Client: The target is the lysozyme inhibitor LprI N-terminal domain-containing protein from Paracoccaceae: MKNFLLSLGLAVLAMGAQAETKLSQAHVNSMACLENMGQNTSWGQCLGLIFEPCVSLEVASDAHLACLQSEREGWTATMRLLQEDVTEAITVKSAEDLAGILSGWINYVSQKCQAEGDPEGKPRLAAKQLGCQITELVGLSGEYAACLEGRSTADYCVLKE

The starting binder is: SAAAQQQLQFNFQRGLRKIVRKYKRKAAAGDEDAERDFIRSLFELANRFIEESFELQDRELRDRDRDRDRD

In silico complex, binder last:
């Protein structure tokens, strides 16, 4: 492995130690699933793993909502780490394009995940909103992972040579 | 609300334009850190925007619940 890749590896390890990311085993397993997607795994299989830590809890109970909030925090942290890696790996022009895509993405997520229309009570609306946001964070994380592994055809994914 | 989310969107776009202008000025001046500073600023802005959007959705749902309790 060349000096450039070793330097990136050292920087990643140092940042990982600073991140203080608290990932559940199911979260780690879900990320591993996404990184191997397209071989013997599919998006639907990976998505099924995402809520596994919370599925046994009474729907919309305080414990269930707290679990979902913790998973949203974990996936936000995972998305941020992957986003940092992607923005370092792609060209400056592609990074500008990605910023525009992220602007659209969060607007889409905000509209899609807004808990309205079919309320089942406030705690169930909160669980529905959190689940929707987690699903979209996982999707973005998977796209970033695909880009870093050379599997993405997205226009922003123009890796530096 | 849609209006509140649109305000966050406007703030993000304004921040992005400032970051792009700063990058262009640094690059034109031959600042060898221009690219690195741009990537870092972009990453920080995007993360803030996402966090603020989730916080807004949390707050708005909570406020609807509080308003119902006051009926």
């Amino acid at each position: 492995m060349k000096n450039f890749l070793l330097s990136l590896g050292l920087a990643v390890l140092a940042m990982g130690a600073q991140a203080e990311t608290k990932l559940s085993q199911a979260h780690v397993n879900s990320m591993a699933c996404l990184e191997n997607m397209g071989q013997n795994t599919s998006w639907g299989q990976c998505l099924g793993l995402i809520f596994e830590p919370c599925v046994s809890l009474e729907v919309a109970s305080d414990a269930h909502l707290a679990c979902l909030q913790s998973e949203r925090e974990g996936w936000t942290a995972t998305m941020r780490l992957l986003q940092e890696d992607v923005t370092e790996a792609i060209t400056v022009k592609s990074a500008e394009d990605l910023a525009g895509i992220l602007s659209g993405w969060i607007n889409y997520v905000s509209q899609k995940c807004q808990a309205e229309g079919d309320p089942e009570g406030k705690p169930r609306l909160a669980a529905k909103q959190l689940g929707c946001q987690i699903t979209e964070l996982v999707g973005l994380s998977g796209e970033y992972a695909a880009c870093l592994e050379g599997r993405s055809t997205a226009d922003y994914c123009v890796l530096k040579e | 609300s849609a209006a509140a989310q649109q305000q966050l969107q406007f703030n993000f776009q304004r921040g992005l334009r400032k970051i792009v202008r700063k990058y262009k000025r640094k690059a034109a001046a031959g600042d060898e850190d221009a690219e690195r500073d741009f990537i870092r600023s972009l990453f920080e802005l995007a993360n803030r925007f996402i966090e603020e959007s989730f916080e807004l959705q949390d707050r708005e749902l909570r406020d609807r619940d509080r308003d119902r309790d006051r009926d």

Consultant: Every structure and outcome here is a computed prediction, with no experiment to confirm it.

Client: The first trial makes F12M and L42F. Binder F12, on helix 1, rests against target S103, and L42, on helix 2, against target A95 and A99. Could the pair tighten the predicted hold?

Consultant: No, the predicted hold is looser. M12 only grazes S103, while F42 reaches target T87, L98, A99 and L102. Either the lost ring at 12 or the added bulk at 42 could be responsible.

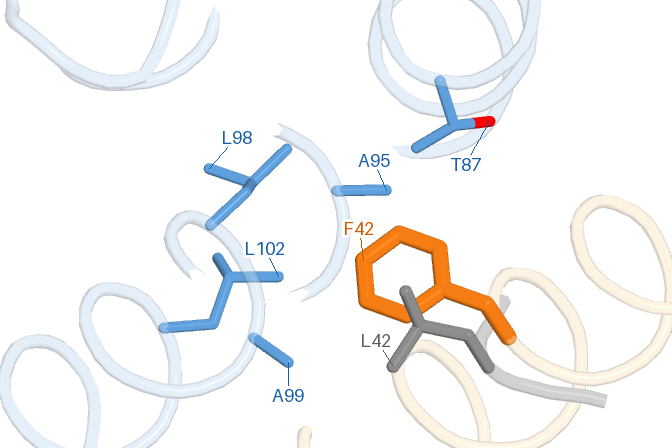
L42F near target A95, A99 and L102, with the old side chain gray, the new one orange and target residues blue. Only one of the repeated predictions is pictured each time, with dashes for its possible hydrogen bonds; the description keeps to bonds found in a majority of the models.

Client: Binder Q5, on helix 1, leans on target S110. Verdict on Q5R?

Consultant: Detrimental, by prediction. Arginine hardly meets S110, and binder F43 trades target E84 for L98 and L102. The longer side chain seems to find no good partner in this design.

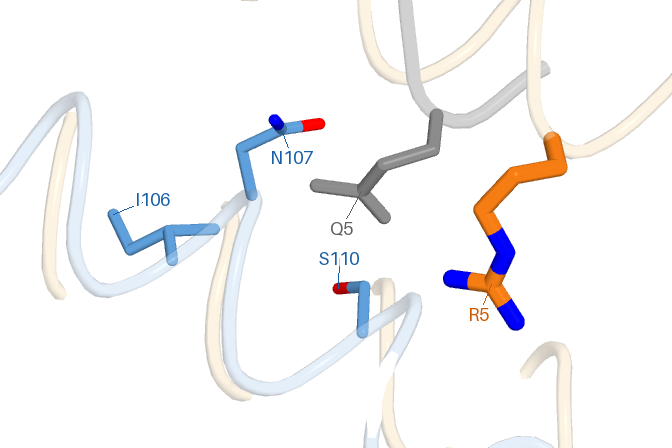
Q5R near target I106, N107 and S110.

Client: With Q5K replacing that same glutamine against S110, is the modelled binder stronger or weaker than the starting design?

Consultant: Weaker in the model. Lysine only brushes target S110 and Q114, F43 shifts similarly, and binder I39 leaves target T87. The cost may lie partly in those distant adjustments.

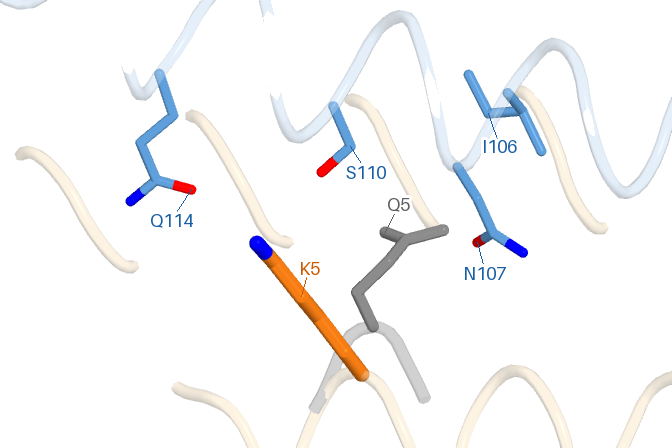
Q5K near target S110 and Q114.

Client: Binder R36 has no steady contact, while N47 touches target R80 and hydrogen-bonds to Q83. How does R36M with N47Q stack up on predicted binding?

Consultant: Behind the starting design. M36 makes no steady contact either, and Q47 keeps R80 but loses the Q83 bond. The longer amide may fit less well, though R36M could contribute.

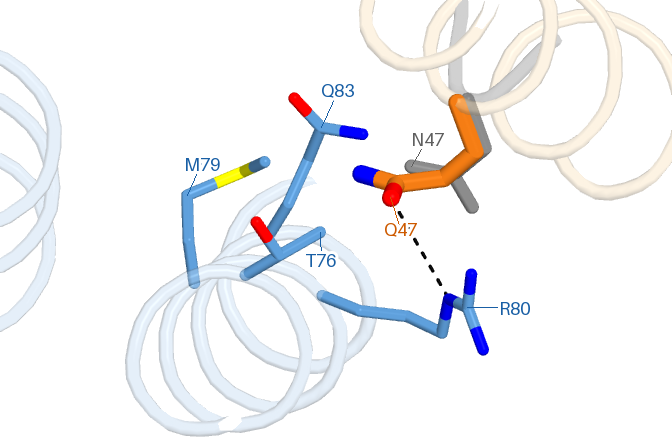
N47Q near target R80 and Q83.

Client: Next come E35V, I39N, L42K and F54E. On the target, E35 touches V92 and pairs with K160, I39 meets T87, L42 meets A95 and A99, and F54 lies against R72, Q133 and L137. Could these tighten the modelled hold?

Consultant: No, it is predicted to be far looser, with no reliable placement of the binder. Making three hydrophobic contact residues polar or charged plausibly undermines helix 2's binding face.

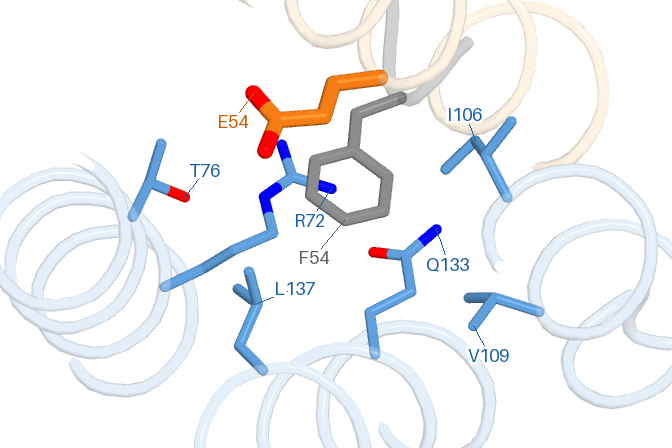
F54E near target R72, Q133 and L137, with the variant overlaid on the earlier design's pose.

Client: Binder F49 sits against target I106. Verdict on F49H?

Consultant: Predicted to be beneficial, so it becomes the current lead. Histidine keeps I106, while binder Q57 loses some contact with target S110 and Q129. A smaller, more polar ring may suit this spot, but the contacts don't explain the gain.

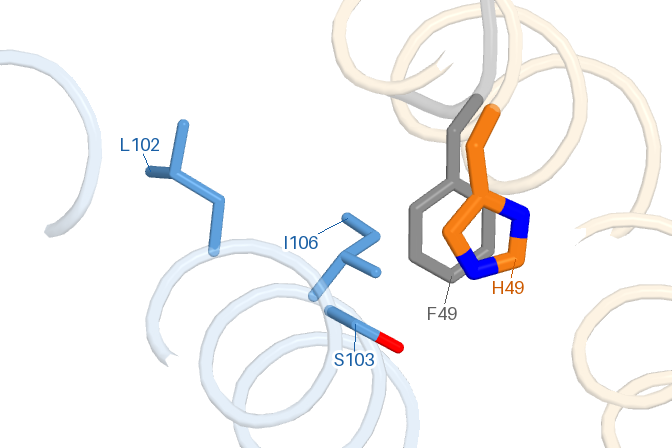
F49H near target L102, S103 and I106.

Client: Now E35W, F38K, N47D and Q57S. On the target, E35 touches V92, F38 touches E96, N47 engages R80 and Q83, and Q57 touches S110 and hydrogen-bonds to Q129 and Q133. Stronger or weaker than the current lead?

Consultant: Far weaker, by prediction. K38 and D47 form salt bridges with target E96 and R80, and W35 keeps V92, but S57 retains only Q133. The pose shifts and binder R64 loses its bond to target A115. The new charge pairs apparently cannot make up for the altered fit.

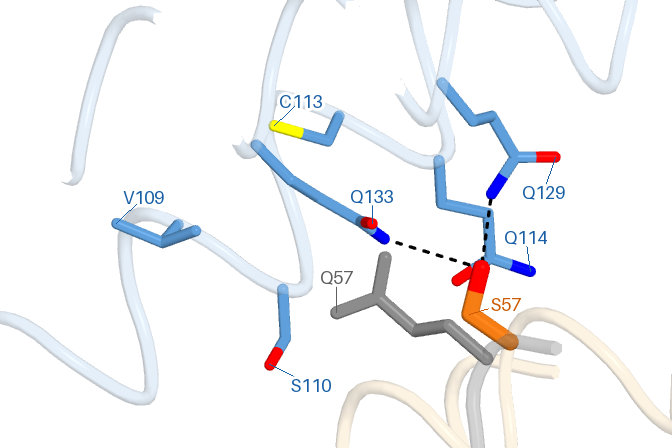
Q57S near target S110, Q129 and Q133.

Client: Take N47E, I50M, Q57M and D58E. N47 and Q57 have those same partners, I50 nestles against target W105 and I106, and D58 forms a salt bridge with target R72. How does this variant compare?

Consultant: Far behind in predicted binding, with no trustworthy pose. Methionine cannot reproduce Q57's side-chain hydrogen bonding, and the longer acids may sit badly, but no single cause stands out.

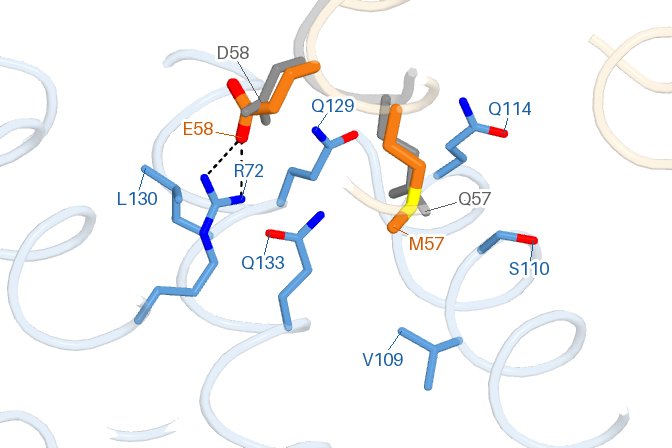
Q57M and D58E near target R72, Q129 and Q133.

Client: In the current lead, binder F43 touches target Q83, T87, A95, L98, A99 and L102. Could F43L give a tighter hold?

Consultant: Yes, a tighter predicted hold, and it is carried forward. Leucine settles against target Q83, E84 and T87. Binder L16 gains target A99, E35 pairs with target K160, and N47 gains a backbone bond to target R80. The smaller side chain may let the helices seat better.

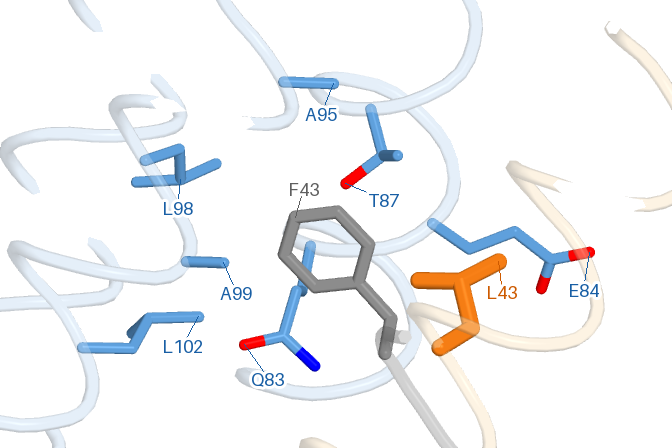
F43L near target Q83, E84, T87 and L102.

Client: Binder I39 rests on target T87, and A46 grazes target Q83 and L102. Verdict on I39R with A46G?

Consultant: Beneficial in the model, and both join the current lead. R39 hydrogen-bonds to the backbone of target T87 and I90 and touches V92, while G46 just skims L102. Arginine suits backbone carbonyls where a helix gives way to a loop, which may outweigh the like charge of nearby target K160 and the lost E35 salt bridge. Glycine's share is unknown.

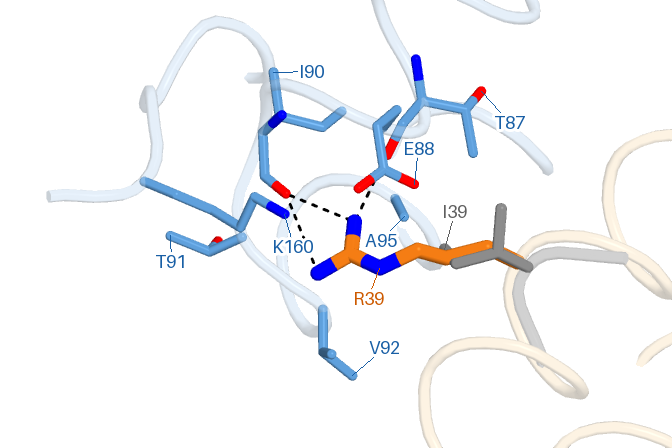
I39R near target T87, I90, V92 and K160.

Client: Binder Q5 still touches target S110. On this background, does Q5R make a stronger or weaker binder?

Consultant: Neither; it is predicted to bind equivalently, so Q5 stays. R5 hydrogen-bonds to target Q114, and binder Q57 to target S110. Finding a partner may be why arginine costs nothing this time.

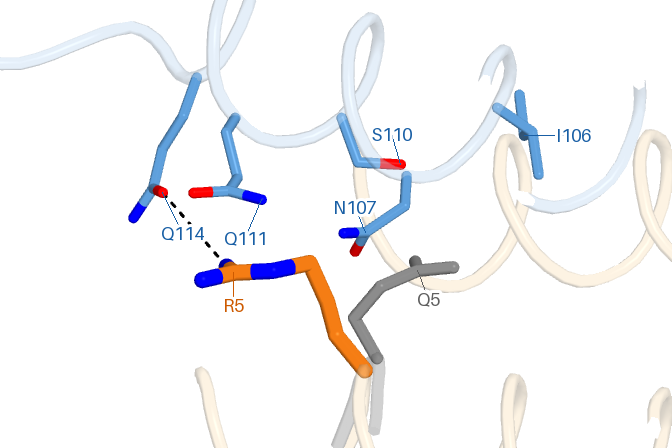
Q5R near target S110 and Q114.

Client: Consider Q13N, F38H, I50L and L61V. On the target, Q13 grazes S103, F38 meets V92 and E96, I50 meets M79, L102 and W105, and L61 meets L125 and A126. How does the variant stack up?

Consultant: Ahead in predicted binding, so all four are kept. H38 hydrogen-bonds to target E96, L50 lies against I106, V61 adds Q129, and N13 has no steady partner. A ring that can donate a hydrogen bond suits a glutamate neighbor, but the credit cannot be divided.

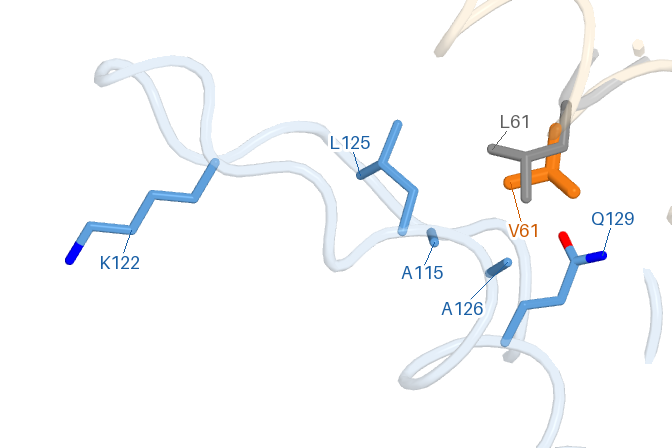
L61V near target L125, A126 and Q129.

Client: What about N13Q, E51D, E52Q and Q57A? N13 and E52 lack steady contacts, E51 brushes target R80, and Q57 engages target S110, Q129 and Q133. Could they tighten the hold?

Consultant: No, the predicted hold stays similar, and the current lead stands. D51 forms a salt bridge with R80, A57 keeps only its backbone bond to Q129, Q13 grazes target S103, and Q52 stays free. Gains may offset losses, or Q57's side chain may matter little.

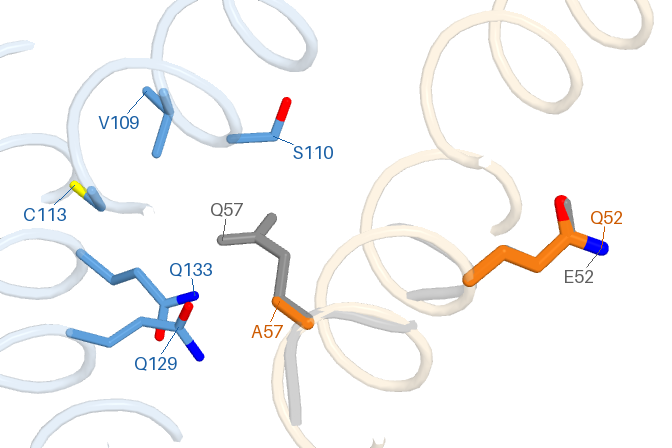
Q57A and E52Q near target S110, Q129 and Q133.

Client: Next are V20I, L43Y, F54P and R64W. On the target, V20 skims E96, L43 meets Q83, E84 and T87, F54 meets R72, Q133 and L137, and R64 bonds to A115's backbone. Verdict?

Consultant: Severely detrimental in the prediction, which yields no dependable pose. Proline probably disrupts helix 2, and tyrosine restores bulk where leucine beat phenylalanine, though neither is tried alone.

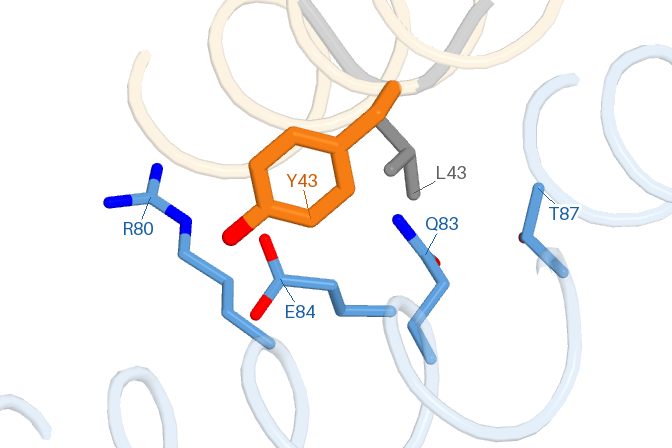
L43Y near target Q83, E84 and T87, with the variant overlaid on the earlier design's pose.

Client: Then F12K, L42P, L43A and N47R. On the target, F12 touches A99 and S103, L42 touches A95 and E96, L43 spans Q83, E84 and T87, and N47 bonds to R80. Stronger or weaker?

Consultant: Predicted to be much weaker, with the binder's position uncertain. Possible causes include a proline within the helix, lost hydrophobic contact, and an arginine facing target R80.

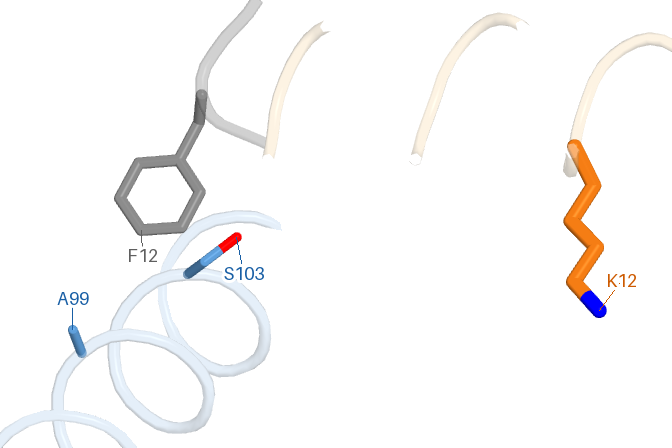
F12K near target A99 and S103, with the variant overlaid on the earlier design's pose.

Client: Binder L50 touches target I106. How does L50Y compare with the current lead?

Consultant: Roughly level in predicted binding, so leucine stays. Tyrosine hydrogen-bonds to target T76 and reaches M79, W105, I106 and L137. However, binder F54 loses L137 and N47 loses its backbone bond to target R80, so the ring may gain at its neighbors' expense.

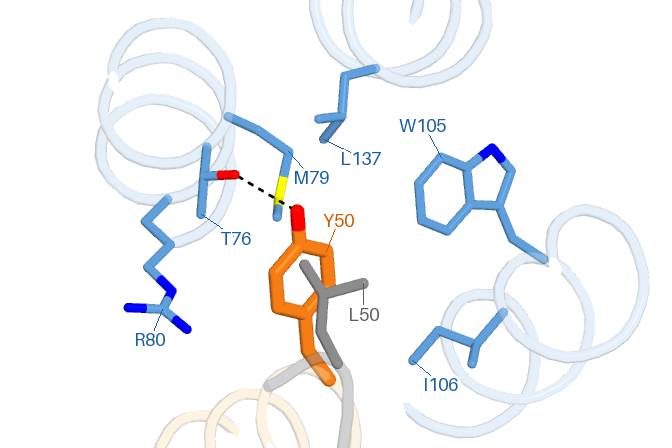
L50Y near target T76, M79, W105 and I106.

Client: Now Q9R, F12H, R39L and L42I. On the target, Q9 hydrogen-bonds to S103, F12 meets A99 and S103, R39 bonds to the T87 and I90 backbone, and L42 meets A95 and E96. Could these tighten the hold?

Consultant: No, the modelled hold is similar, and none is kept. L39 retains only T87 and I42 only E96. Meanwhile R9 touches target S103 and N107, H12 bonds to A99's backbone, and binder N13 bonds to S103. Helix 1 may recover what helix 2 gives up.

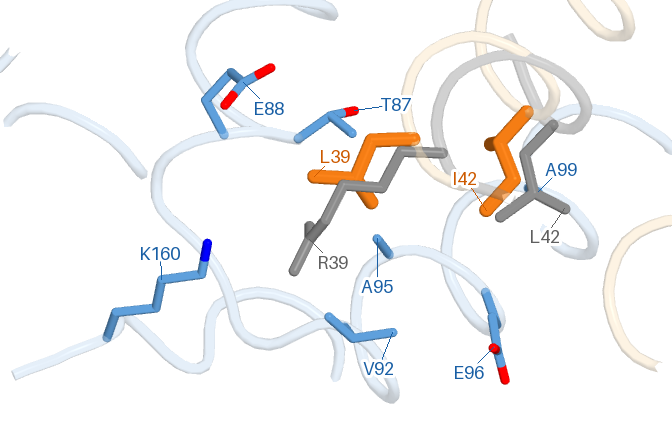
R39L and L42I near target T87, A95 and E96.

Client: Binder F54 lies against target R72, Q133 and L137. Verdict on F54Y?

Consultant: Neutral, by prediction, so phenylalanine remains. Tyrosine keeps R72 and hydrogen-bonds to target T76 but leaves Q133 and L137, apparently an even trade.

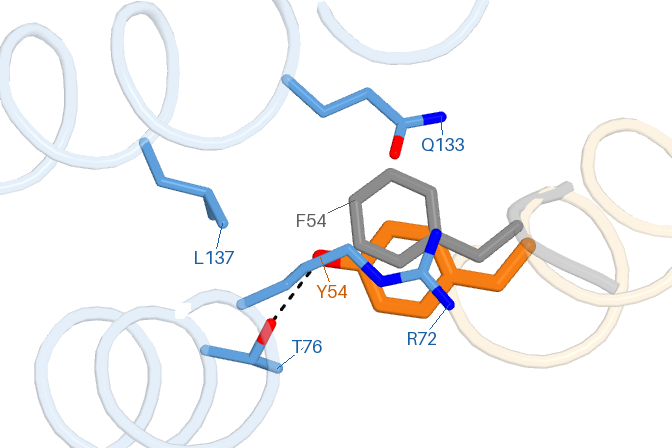
F54Y near target R72, T76, Q133 and L137.

Client: Binder Q5 still leans on target S110. Is Q5K stronger or weaker than the current lead?

Consultant: Neither; predicted binding is equivalent, and Q5 stays. Lysine hydrogen-bonds to S110, while binder R64 loses its bond to target A115. As with arginine, the effect seems to depend on the surrounding design.

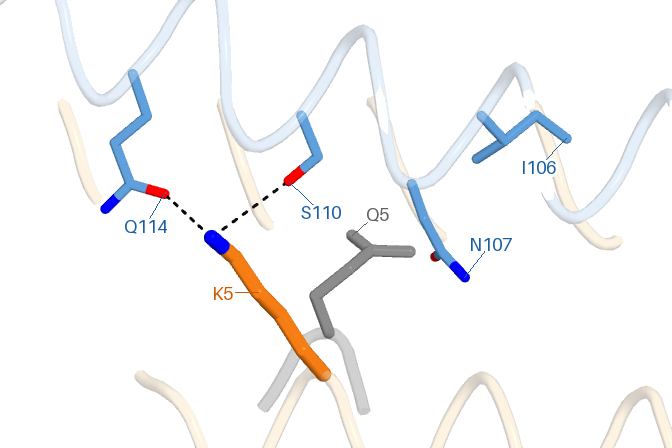
Q5K near target S110 and Q114.

Client: Which design comes out best overall?

Consultant: The one carrying Q13N, F38H, I39R, F43L, A46G, F49H, I50L and L61V. It has a confidently modelled interface and is predicted to bind far better than the start: SAAAQQQLQFNFNRGLRKIVRKYKRKAAAGDEDAERDHRRSLLELGNRHLEESFELQDREVRDRDRDRDRD

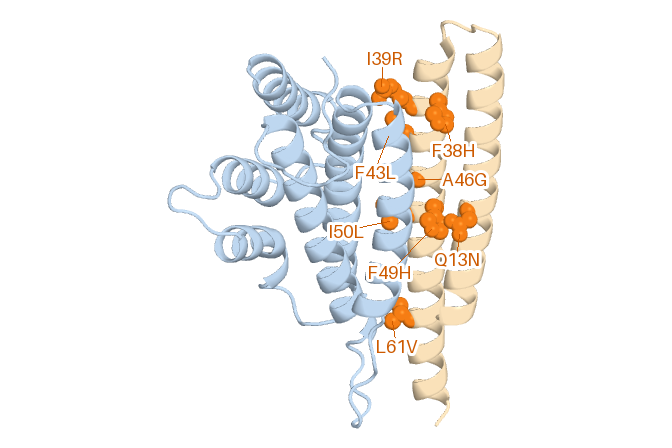
The final complex, with the target pale blue, the binder pale orange and side chains that differ from the start as orange spheres.

Client: What does this target want from a binder?

Consultant: The predictions favor an unbroken helix 2 carrying most of the interface, supported by binder Q5, Q9 and F12 along target A99, S103 and S110. They favor hydrophobic side chains at binder 42 against target A95, at 43 against Q83, E84 and T87, and at 50 against I106, with an aromatic ring at 54 beside target R72. The clearest single gains come from leucine at 43 and histidine at 49, each replacing phenylalanine.

Around these, the favored design places binder H38 at target E96, R39 at the T87 and I90 backbone, N47 at R80, D58 at R72, V61 at L125 and A126, and R64 at A115. Support for those comes from grouped mutations or retained contacts, and R39 and Q57 can each be replaced in some combinations.

The predictions discourage prolines in helix 2, making several of its hydrophobic contacts polar together, and replacing N47, although all of that evidence comes from combinations. A positive charge at binder 5 is neutral at best, and tyrosine at 50 or 54 adds a hydrogen bond without improving predicted binding.